A nanobody against the bacterial ribonuclease VapC

A cysteine marked this site on the bacterial ribonuclease VapC, sitting just where a helix gave way to a polar loop. The binder facing it was a nanobody of 119 residues. All structures and outcomes here came from computation, and none was confirmed by experiment.

The target sequence: MKYVLDTNACIRILKGDAPSMLRKIVCVSTDNVIIPAIVRFELYYGAYKRSRSAETLNKLNDFLETFEHADMDSRVGEIAGKLRADLERKGQPVGPYDLLIGATAISLGCILITHNKREFSRIDNLVVEDWEE

The starting nanobody: QVQLVESGGGLVQAGGSLRLSCAASGYTVKLASAGWYRQAPGKERELVAGINNGLGLTYYADSVKGRFTISRDNAKNTVYLQMNSLKPEDTAVYYCAAVLKGASSARYWGQGTQVTVSS

Here is the predicted structure of the unmutated complex.
Amino acid sequence: MKYVLDTNACIRILKGDAPSMLRKIVCVSTDNVIIPAIVRFELYYGAYKRSRSAETLNKLNDFLETFEHADMDSRVGEIAGKLRADLERKGQPVGPYDLLIGATAISLGCILITHNKREFSRIDNLVVEDWEE
Amino acid sequence: QVQLVESGGGLVQAGGSLRLSCAASGYTVKLASAGWYRQAPGKERELVAGINNGLGLTYYADSVKGRFTISRDNAKNTVYLQMNSLKPEDTAVYYCAAVLKGASSARYWGQGTQVTVSS
Repeated sequence: MKYVLDTNACIRILKGDAPSMLRKIVCVSTDNVIIPAIVRFELYYGAYKRSRSAETLNKLNDFLETFEHADMDSRVGEIAGKLRADLERKGQPVGPYDLLIGATAISLGCILITHNKREFSRIDNLVVEDWEE
Repeated sequence: QVQLVESGGGLVQAGGSLRLSCAASGYTVKLASAGWYRQAPGKERELVAGINNGLGLTYYADSVKGRFTISRDNAKNTVYLQMNSLKPEDTAVYYCAAVLKGASSARYWGQGTQVTVSS
């Protein structure tokens, strides 16, 4: 089973202050954990906005190198486009970055790890788990 | 085929120490993560300690923090659990579990080793 992490899940692992998250992540192979390019973008934005310290950036780089990476490709683009249109017709929009994260997980057949089940449950065909419950 | 073999269990007086070992035998593979679980009679199996070398992380259940230490020896493909200051409540069958690098997310289990702590 392979997993995609959302941005908040990554932050919780980096901070180390969520015992249930740590209990779950310590038990998986990092070969089976994937970080989408959009999540990388958000993590780098947060690091550069907050402190820009070399120590913070080095810690983030080491964290990111530990996991597998997924680019946004044409398949993710098509999935996300359809999902956005469908969700707008239902009056249930999802944030554009969360939509792209969900589309990446769907494209790869992965389980999305997120604490934001309420938003992500709006996306059809997305399997989610909350490791902070 | 990969097999996990636990050793080091036994009977010990309260306050004593034991060191459990878990060796991966058979095919030479790298462990991605490993953990020690325990199950007392009539209770659910619980994760006691975990180690993930890719993350540089260890995890300990609150009931064992400061008393138990998980470690590994990559050259021997072996995971250890050092158990100090043992209490009667630590009495259980201890199981090693591991996930292998590059394989599916399937978890492999050992047969278990009994730890009994007498008062």

Numbering ran sequentially along each chain, without an antibody scheme. At the outset, the binder's CDR1 lay against target Cys27 and Ser29, its CDR2 covered helical residues including Leu22, Ile25, Val26 and Thr66, and its CDR3 reached Met1 and Asp31. Every replacement was made in the binder, and each candidate was built on the running best and compared with it.

Candidate 1. G102R, in CDR3, was predicted to diminish binding. The glycine had hydrogen-bonded to target Asp31 through its backbone, whereas the arginine only grazed that residue. A positive charge near an aspartate looked attractive on paper, but no salt bridge formed.

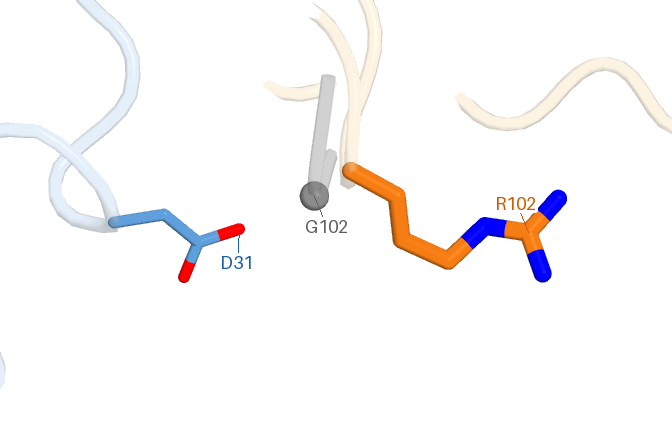
G102R beside target Asp31, with the old side chain in gray, the new one in orange and the target in blue. Each close-up shows one of several predicted models, with close polar atoms joined by dashes; the text counts only contacts that most of the models share.

Candidate 2. G54K, in CDR2, gave a better predicted binder and became the running best. Where glycine had hardly reached target Thr66, lysine packed against it and hydrogen-bonded to its backbone, probably benefiting from a long stem with a polar tip. Binder Leu47 also gained packing on target Cys27, although binder Asn52 lost its bond to the target's Ile25 backbone.

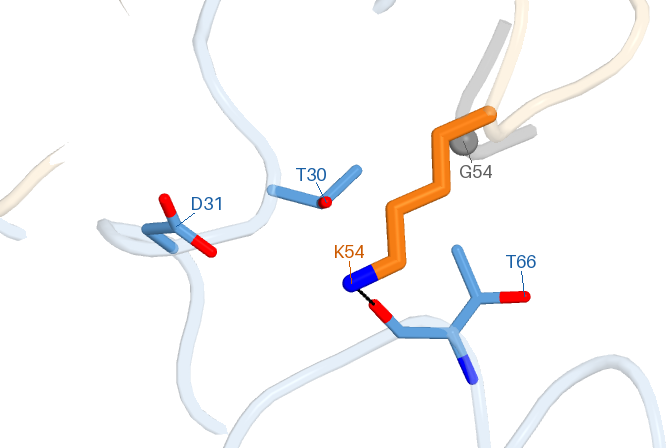
G54K with target Thr30, Asp31 and Thr66.

Candidate 3. V99I, in CDR3, scored far below the running best. Valine had lightly touched target Cys27 and Ser29, and with isoleucine the complex could not be modelled confidently. There may have been little room for the extra carbon, but no reliable contacts were available to show it.

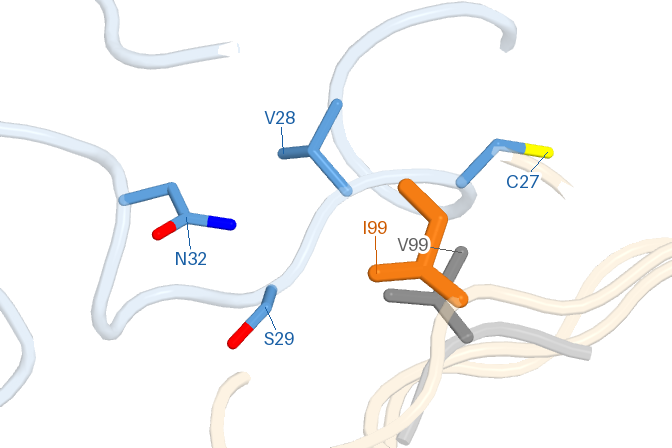
V99I with target Cys27, Val28, Ser29 and Asn32.

Candidate 4. V99I together with S105N, both in CDR3, ranked lower. Ile99 merely brushed target Cys27, Val28 and Ser29. Ser105 had packed on target Met1 and bonded to its backbone, while the asparagine only skimmed Met1 and Asn32. Binder Ser33 also lost its bond to the target's Cys27 backbone, so polar contacts suffered in both CDR1 and CDR3.

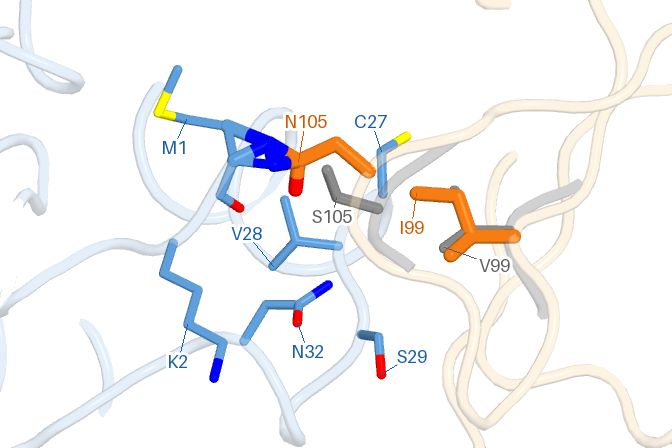
S105N and V99I with target Met1, Lys2, Cys27, Val28, Ser29 and Asn32.

Candidate 5. Pairing S33T in CDR1 with G102R produced a poorer predicted binder. Threonine kept the serine's contacts with target Cys27 and added packing on Val28, but Arg102 again gave up the backbone bond to Asp31. Binder Lys54 gained packing on target Thr30 and lost its bond to Thr66. The threonine's own effect could not be separated out.

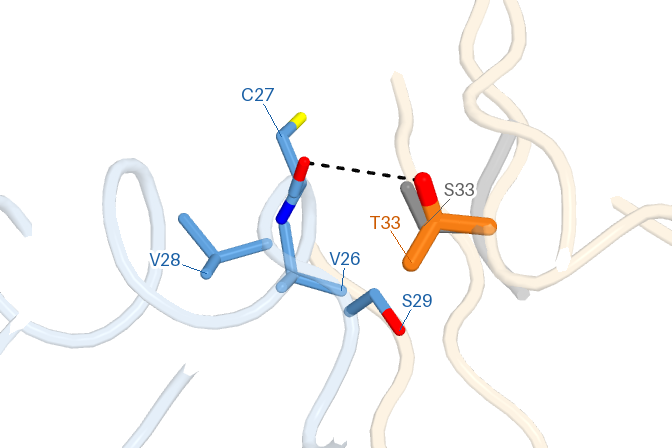
S33T with target Val26, Cys27, Val28 and Ser29.

Candidate 6. S104Y, in CDR3, was predicted to destabilize the complex. The serine's backbone had hydrogen-bonded to target Asn32, which the tyrosine scarcely touched, and binder Tyr59 lost its packing on target Leu22. The ring apparently disturbed the loop without finding a surface to lie on.

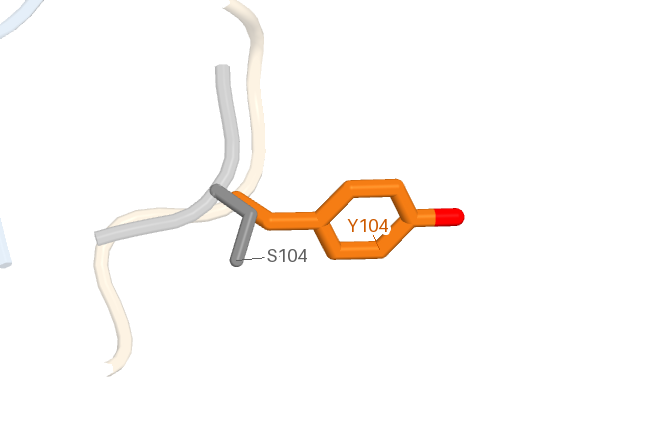
S104Y, with no target residue near enough to draw.

Candidate 7. L100W, also in CDR3, scored below the running best. Leucine and tryptophan alike made only glancing contact with target Ser29, so the added bulk bought no packing. Binder Tyr59 again slipped off target Leu22, but the local contacts offered little explanation.

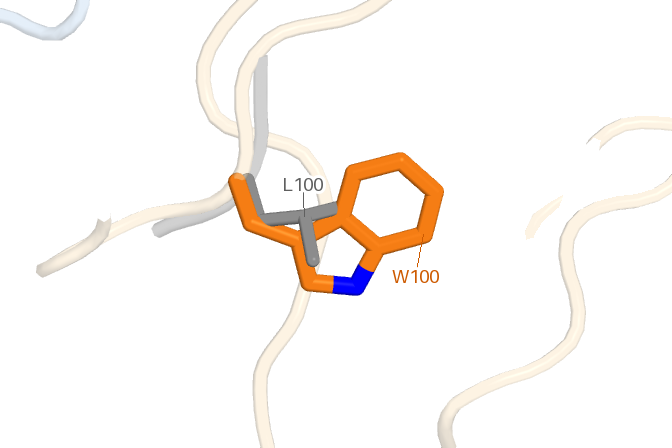
L100W, with no target residue within drawing range.

Candidate 8. N52F, in CDR2, ranked far lower. Asparagine had packed on target Val26 and bonded to the Val28 backbone. Phenylalanine packed on Ile25, Val26, Thr30, Thr66 and Phe67, but the nanobody shifted. Although binder Asn53 gained a bond to target Thr66, binder Ala32 and Ser33 lost their hold on target Ser29 and Cys27. Broader hydrophobic contact seemed a poor exchange for the backbone bonds and the original seating.

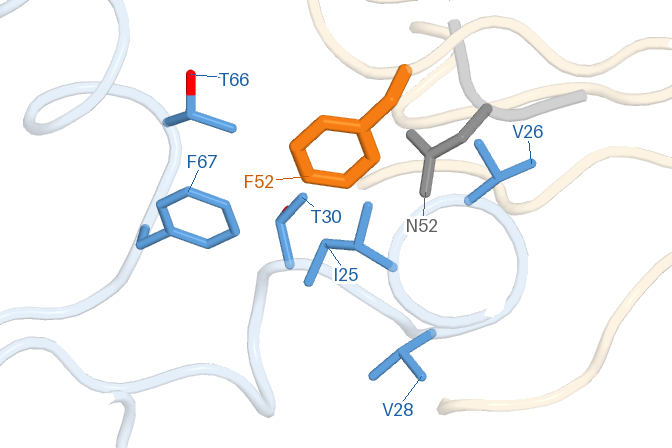
N52F with target Ile25, Val26, Val28, Thr30, Thr66 and Phe67.

Candidate 9. K101R with S105N, both in CDR3, was predicted to boost binding, and the pair was carried forward. Lys101 had formed a salt bridge with target Asp31 in the starting design, but only grazed it in the running best. Arginine, whose flat charged group suits a carboxylate, made the bridge and added packing. Asn105 kept the bond to the target's Met1 backbone, added bonds to the Ser29 backbone and Asn32, and packed on Asn32. Binder Lys54 also bridged to Asp31 and the binder's Ala103 backbone bonded to Asn32, while binder Arg107 released target Cys27. Neither replacement could be credited alone.

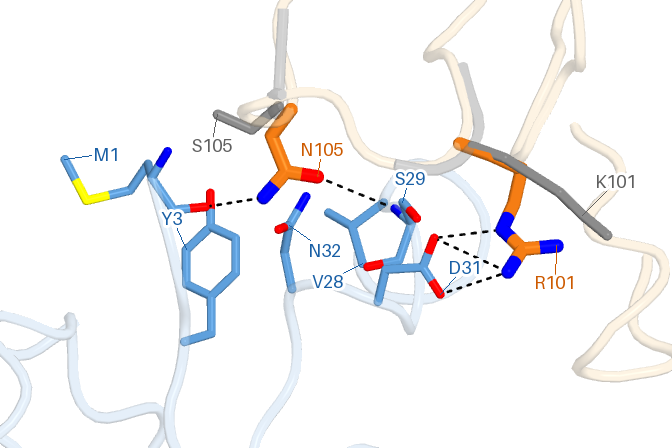
S105N and K101R with target Met1, Tyr3, Val28, Ser29, Asp31 and Asn32.

Candidate 10. G102R, on this new background, ranked lower. This time the backbone bond to target Asp31 survived, but neighboring binder Arg101 lost both its salt bridge and its packing there. As in the earlier attempts, a large side chain at 102 seemed to upset the fit of CDR3 against the aspartate.

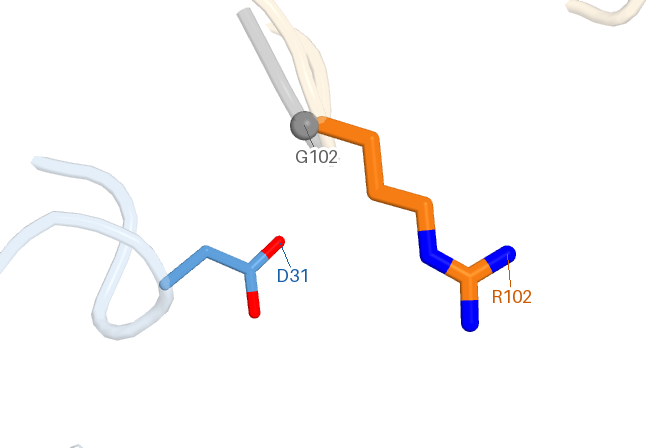
G102R next to target Asp31.

Candidate 11. V99I combined with G102R made a much poorer predicted binder. Ile99 packed on target Val28, and Arg102 kept the backbone bond to Asp31. However, binder Lys54 lost its bridge to Asp31, Arg101 its packing there, and Ala103 its bond to target Asn32. The fall exceeded that for G102R alone, suggesting that isoleucine added a cost despite its new contact.

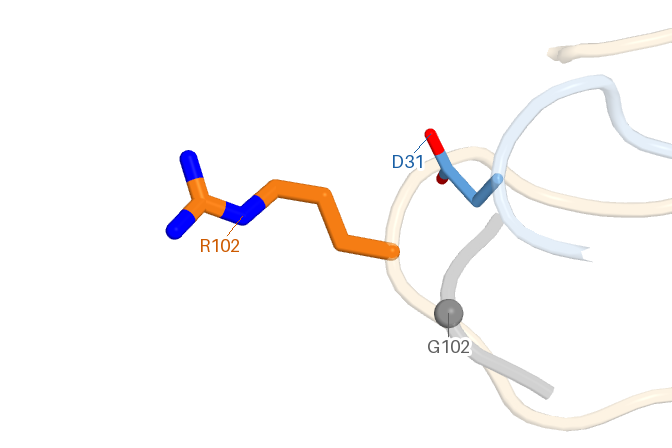
G102R and target Asp31.

Candidate 12. S33T with V99I scored far below the running best. Binder Ser33, by now bonded to the target's Val26 backbone, lost that bond as threonine and kept only its packing on Cys27. Ile99 just skimmed target Cys27 through Ser29. Binder Lys54, Arg101 and Ala103 suffered the same losses as in the previous candidate, hinting that extra bulk here dislodged the polar contacts nearby.

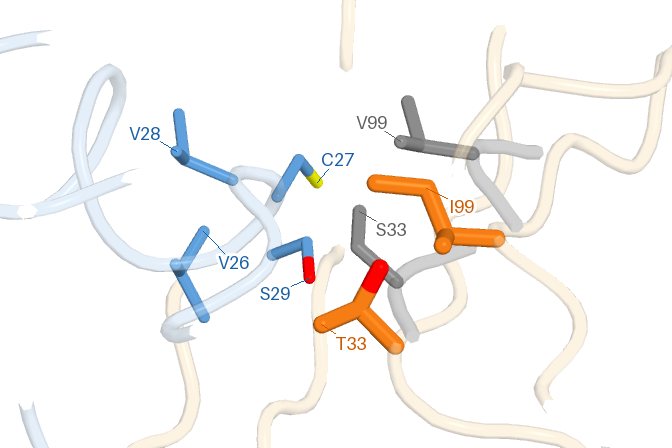
S33T and V99I with target Val26, Cys27, Val28 and Ser29.

Candidate 13. G102S with S104V, both in CDR3, was predicted to destabilize the complex greatly. The glycine's backbone bond to target Asp31 and the serine's light touch on Asn32 vanished, and neither new residue held a steady contact. Binder Lys54 also lost its bond to target Thr66. The loop may have needed glycine's flexibility, though the valine could also have been responsible.

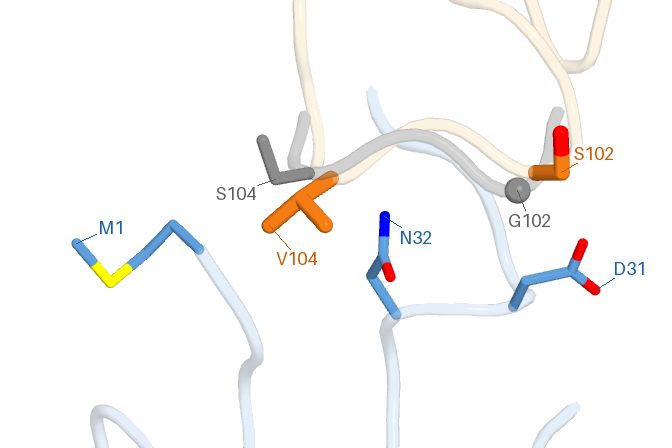
G102S and S104V with target Met1, Asp31 and Asn32.

Candidate 14. I51V, in CDR2, ranked about level with the running best and was not kept. Both side chains only brushed target Val26, so trimming a carbon left the interface essentially unchanged.

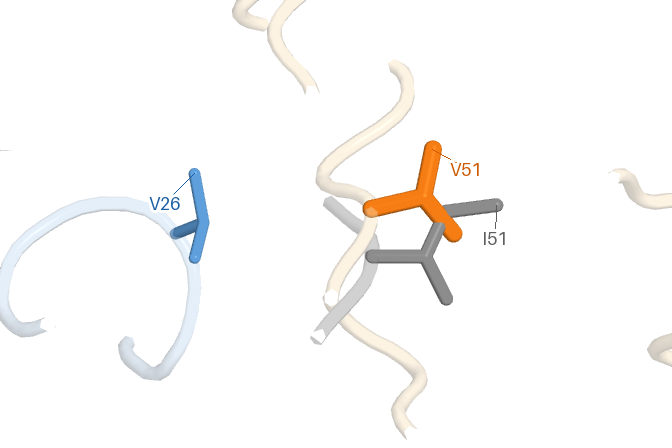
I51V beside target Val26.

Candidate 15. R101L, in CDR3, was predicted to diminish binding. Arginine's salt bridge and packing with target Asp31 gave way to faint contact with Ser29 and Asp31. Binder Gly102 and Lys54 also lost their bonds to target Asp31 and Thr66, respectively. Leucine could not pair with a carboxylate, and this single replacement supported a real role for arginine's charged tip.

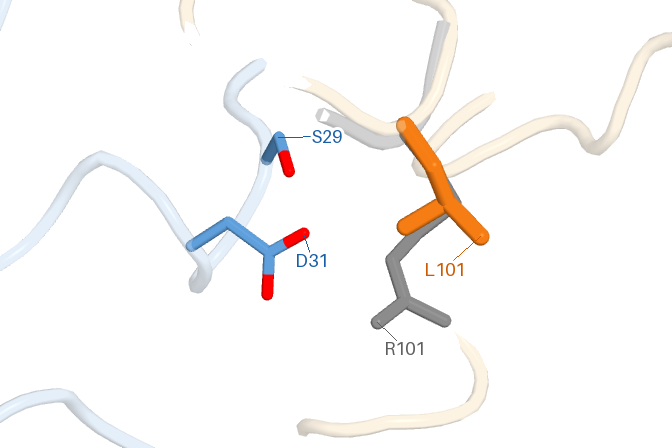
R101L with target Ser29 and Asp31.

Candidate 16. T28G in CDR1 with N53I in CDR2 ranked far higher and became the running best. Neither position held a steady target contact before or after. Elsewhere, binder Ser33 and Asn52 gained bonds to the backbones of target Val28 and Ile25, respectively, and binder Leu55 reached target Phe63. Binder Ser33 stopped packing on target Cys27, Leu47 left Arg23, and Lys54 lost its bridge to Asp31. The loops may have settled into a better fit, but the contacts did not reveal how, or which replacement mattered.

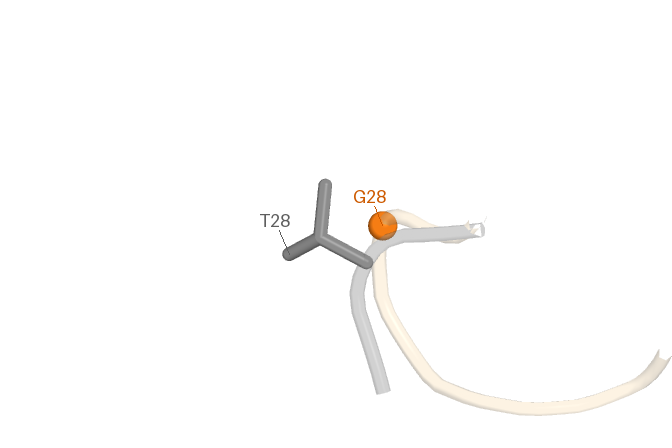
T28G, with the old binder laid onto the new pose and no target residue close enough to draw.

Candidate 17. S33L, in CDR1, gave a far poorer predicted binder. Serine had bonded to the backbones of target Val26 and Val28, whereas leucine, lacking a hydroxyl, could only pack along Val26 through Ser29. Binder Arg107 regained its bond to target Cys27, but binder Ala32 lost packing on Ser29, Arg101 lost packing on Asp31, and Gly102 lost a bond to Asn32. This spot appeared to call for a small polar group.

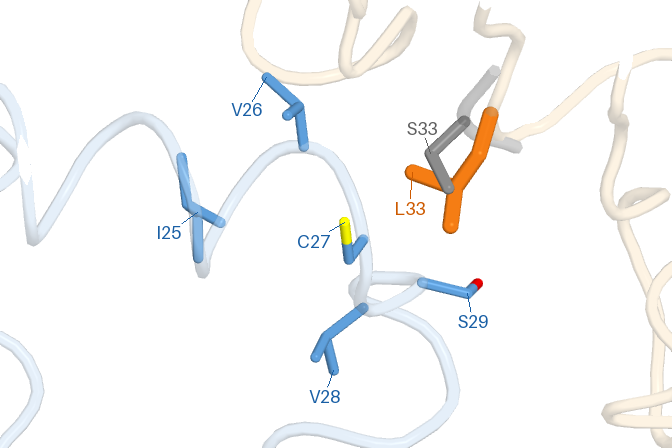
S33L with target Ile25, Val26, Cys27, Val28 and Ser29.

Candidate 18. N52P with Y59R, both in CDR2, scored far below the running best. Asn52 had bonded to the target's Ile25 and Val28 backbones, and Tyr59 had lain across Pro19, Leu22, Arg23 and Val26. No trustworthy arrangement emerged for the new complex. Proline could not donate those bonds, and arginine might have been repelled by target Arg23, but either explanation remained conjecture.

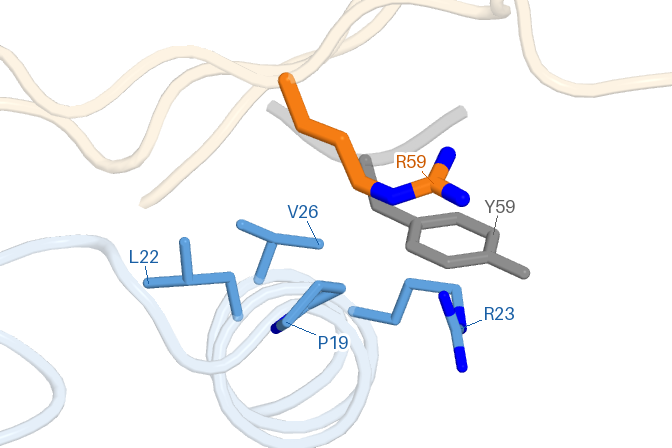
Y59R with target Pro19, Leu22, Arg23 and Val26.

The overall best was candidate 16, carrying T28G, N53I, G54K, K101R and S105N. It ranked far above the starting design, and its interface was modelled with confidence.

Its sequence: QVQLVESGGGLVQAGGSLRLSCAASGYGVKLASAGWYRQAPGKERELVAGINIKLGLTYYADSVKGRFTISRDNAKNTVYLQMNSLKPEDTAVYYCAAVLRGASNARYWGQGTQVTVSS

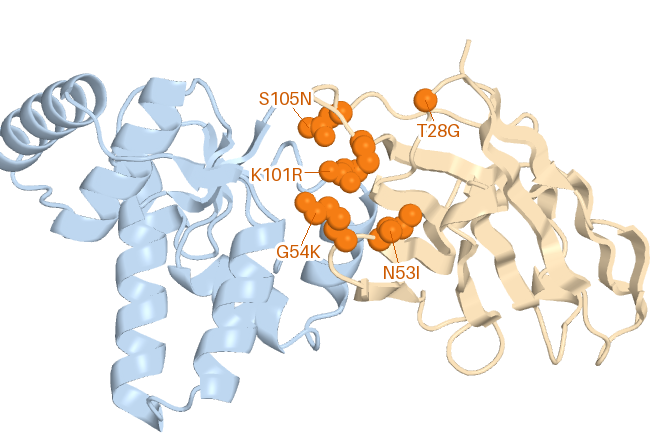
The whole final complex, with the target in pale blue, the binder in pale orange and the side chains that differ from the start as orange spheres.

What, then, did this target want? Along its exposed backbone from Ile25 to Val28, the predictions favored compact hydrogen-bonding side chains, namely binder Ser33 and Asn52. On the helical surface, the best design laid Leu55 against target Ile25, Phe63 and Phe67, Leu57 against Leu22, and Tyr59 across the patch from Pro19 to Val26, although none of these was varied alone. At target Thr66, the long, polar-tipped binder Lys54 was preferred to glycine.

At the target's polar loop, the predictions favored binder Arg101 for Asp31, Gly102 for backbone bonds to Asp31 and Asn32, and a small Ser104. Binder Asn105, in company with Arg101, engaged target Met1 and Asn32. Binder Gly28 and Ile53 were favored as a pair without steady contacts of their own.

The predictions argued against large hydrophobic groups at binder positions 33 and 52, isoleucine at 99, aromatics at 100 and 104, leucine at 101 and arginine at 102. Extra packing did not pay when it came at the expense of the polar contacts that seated the loops.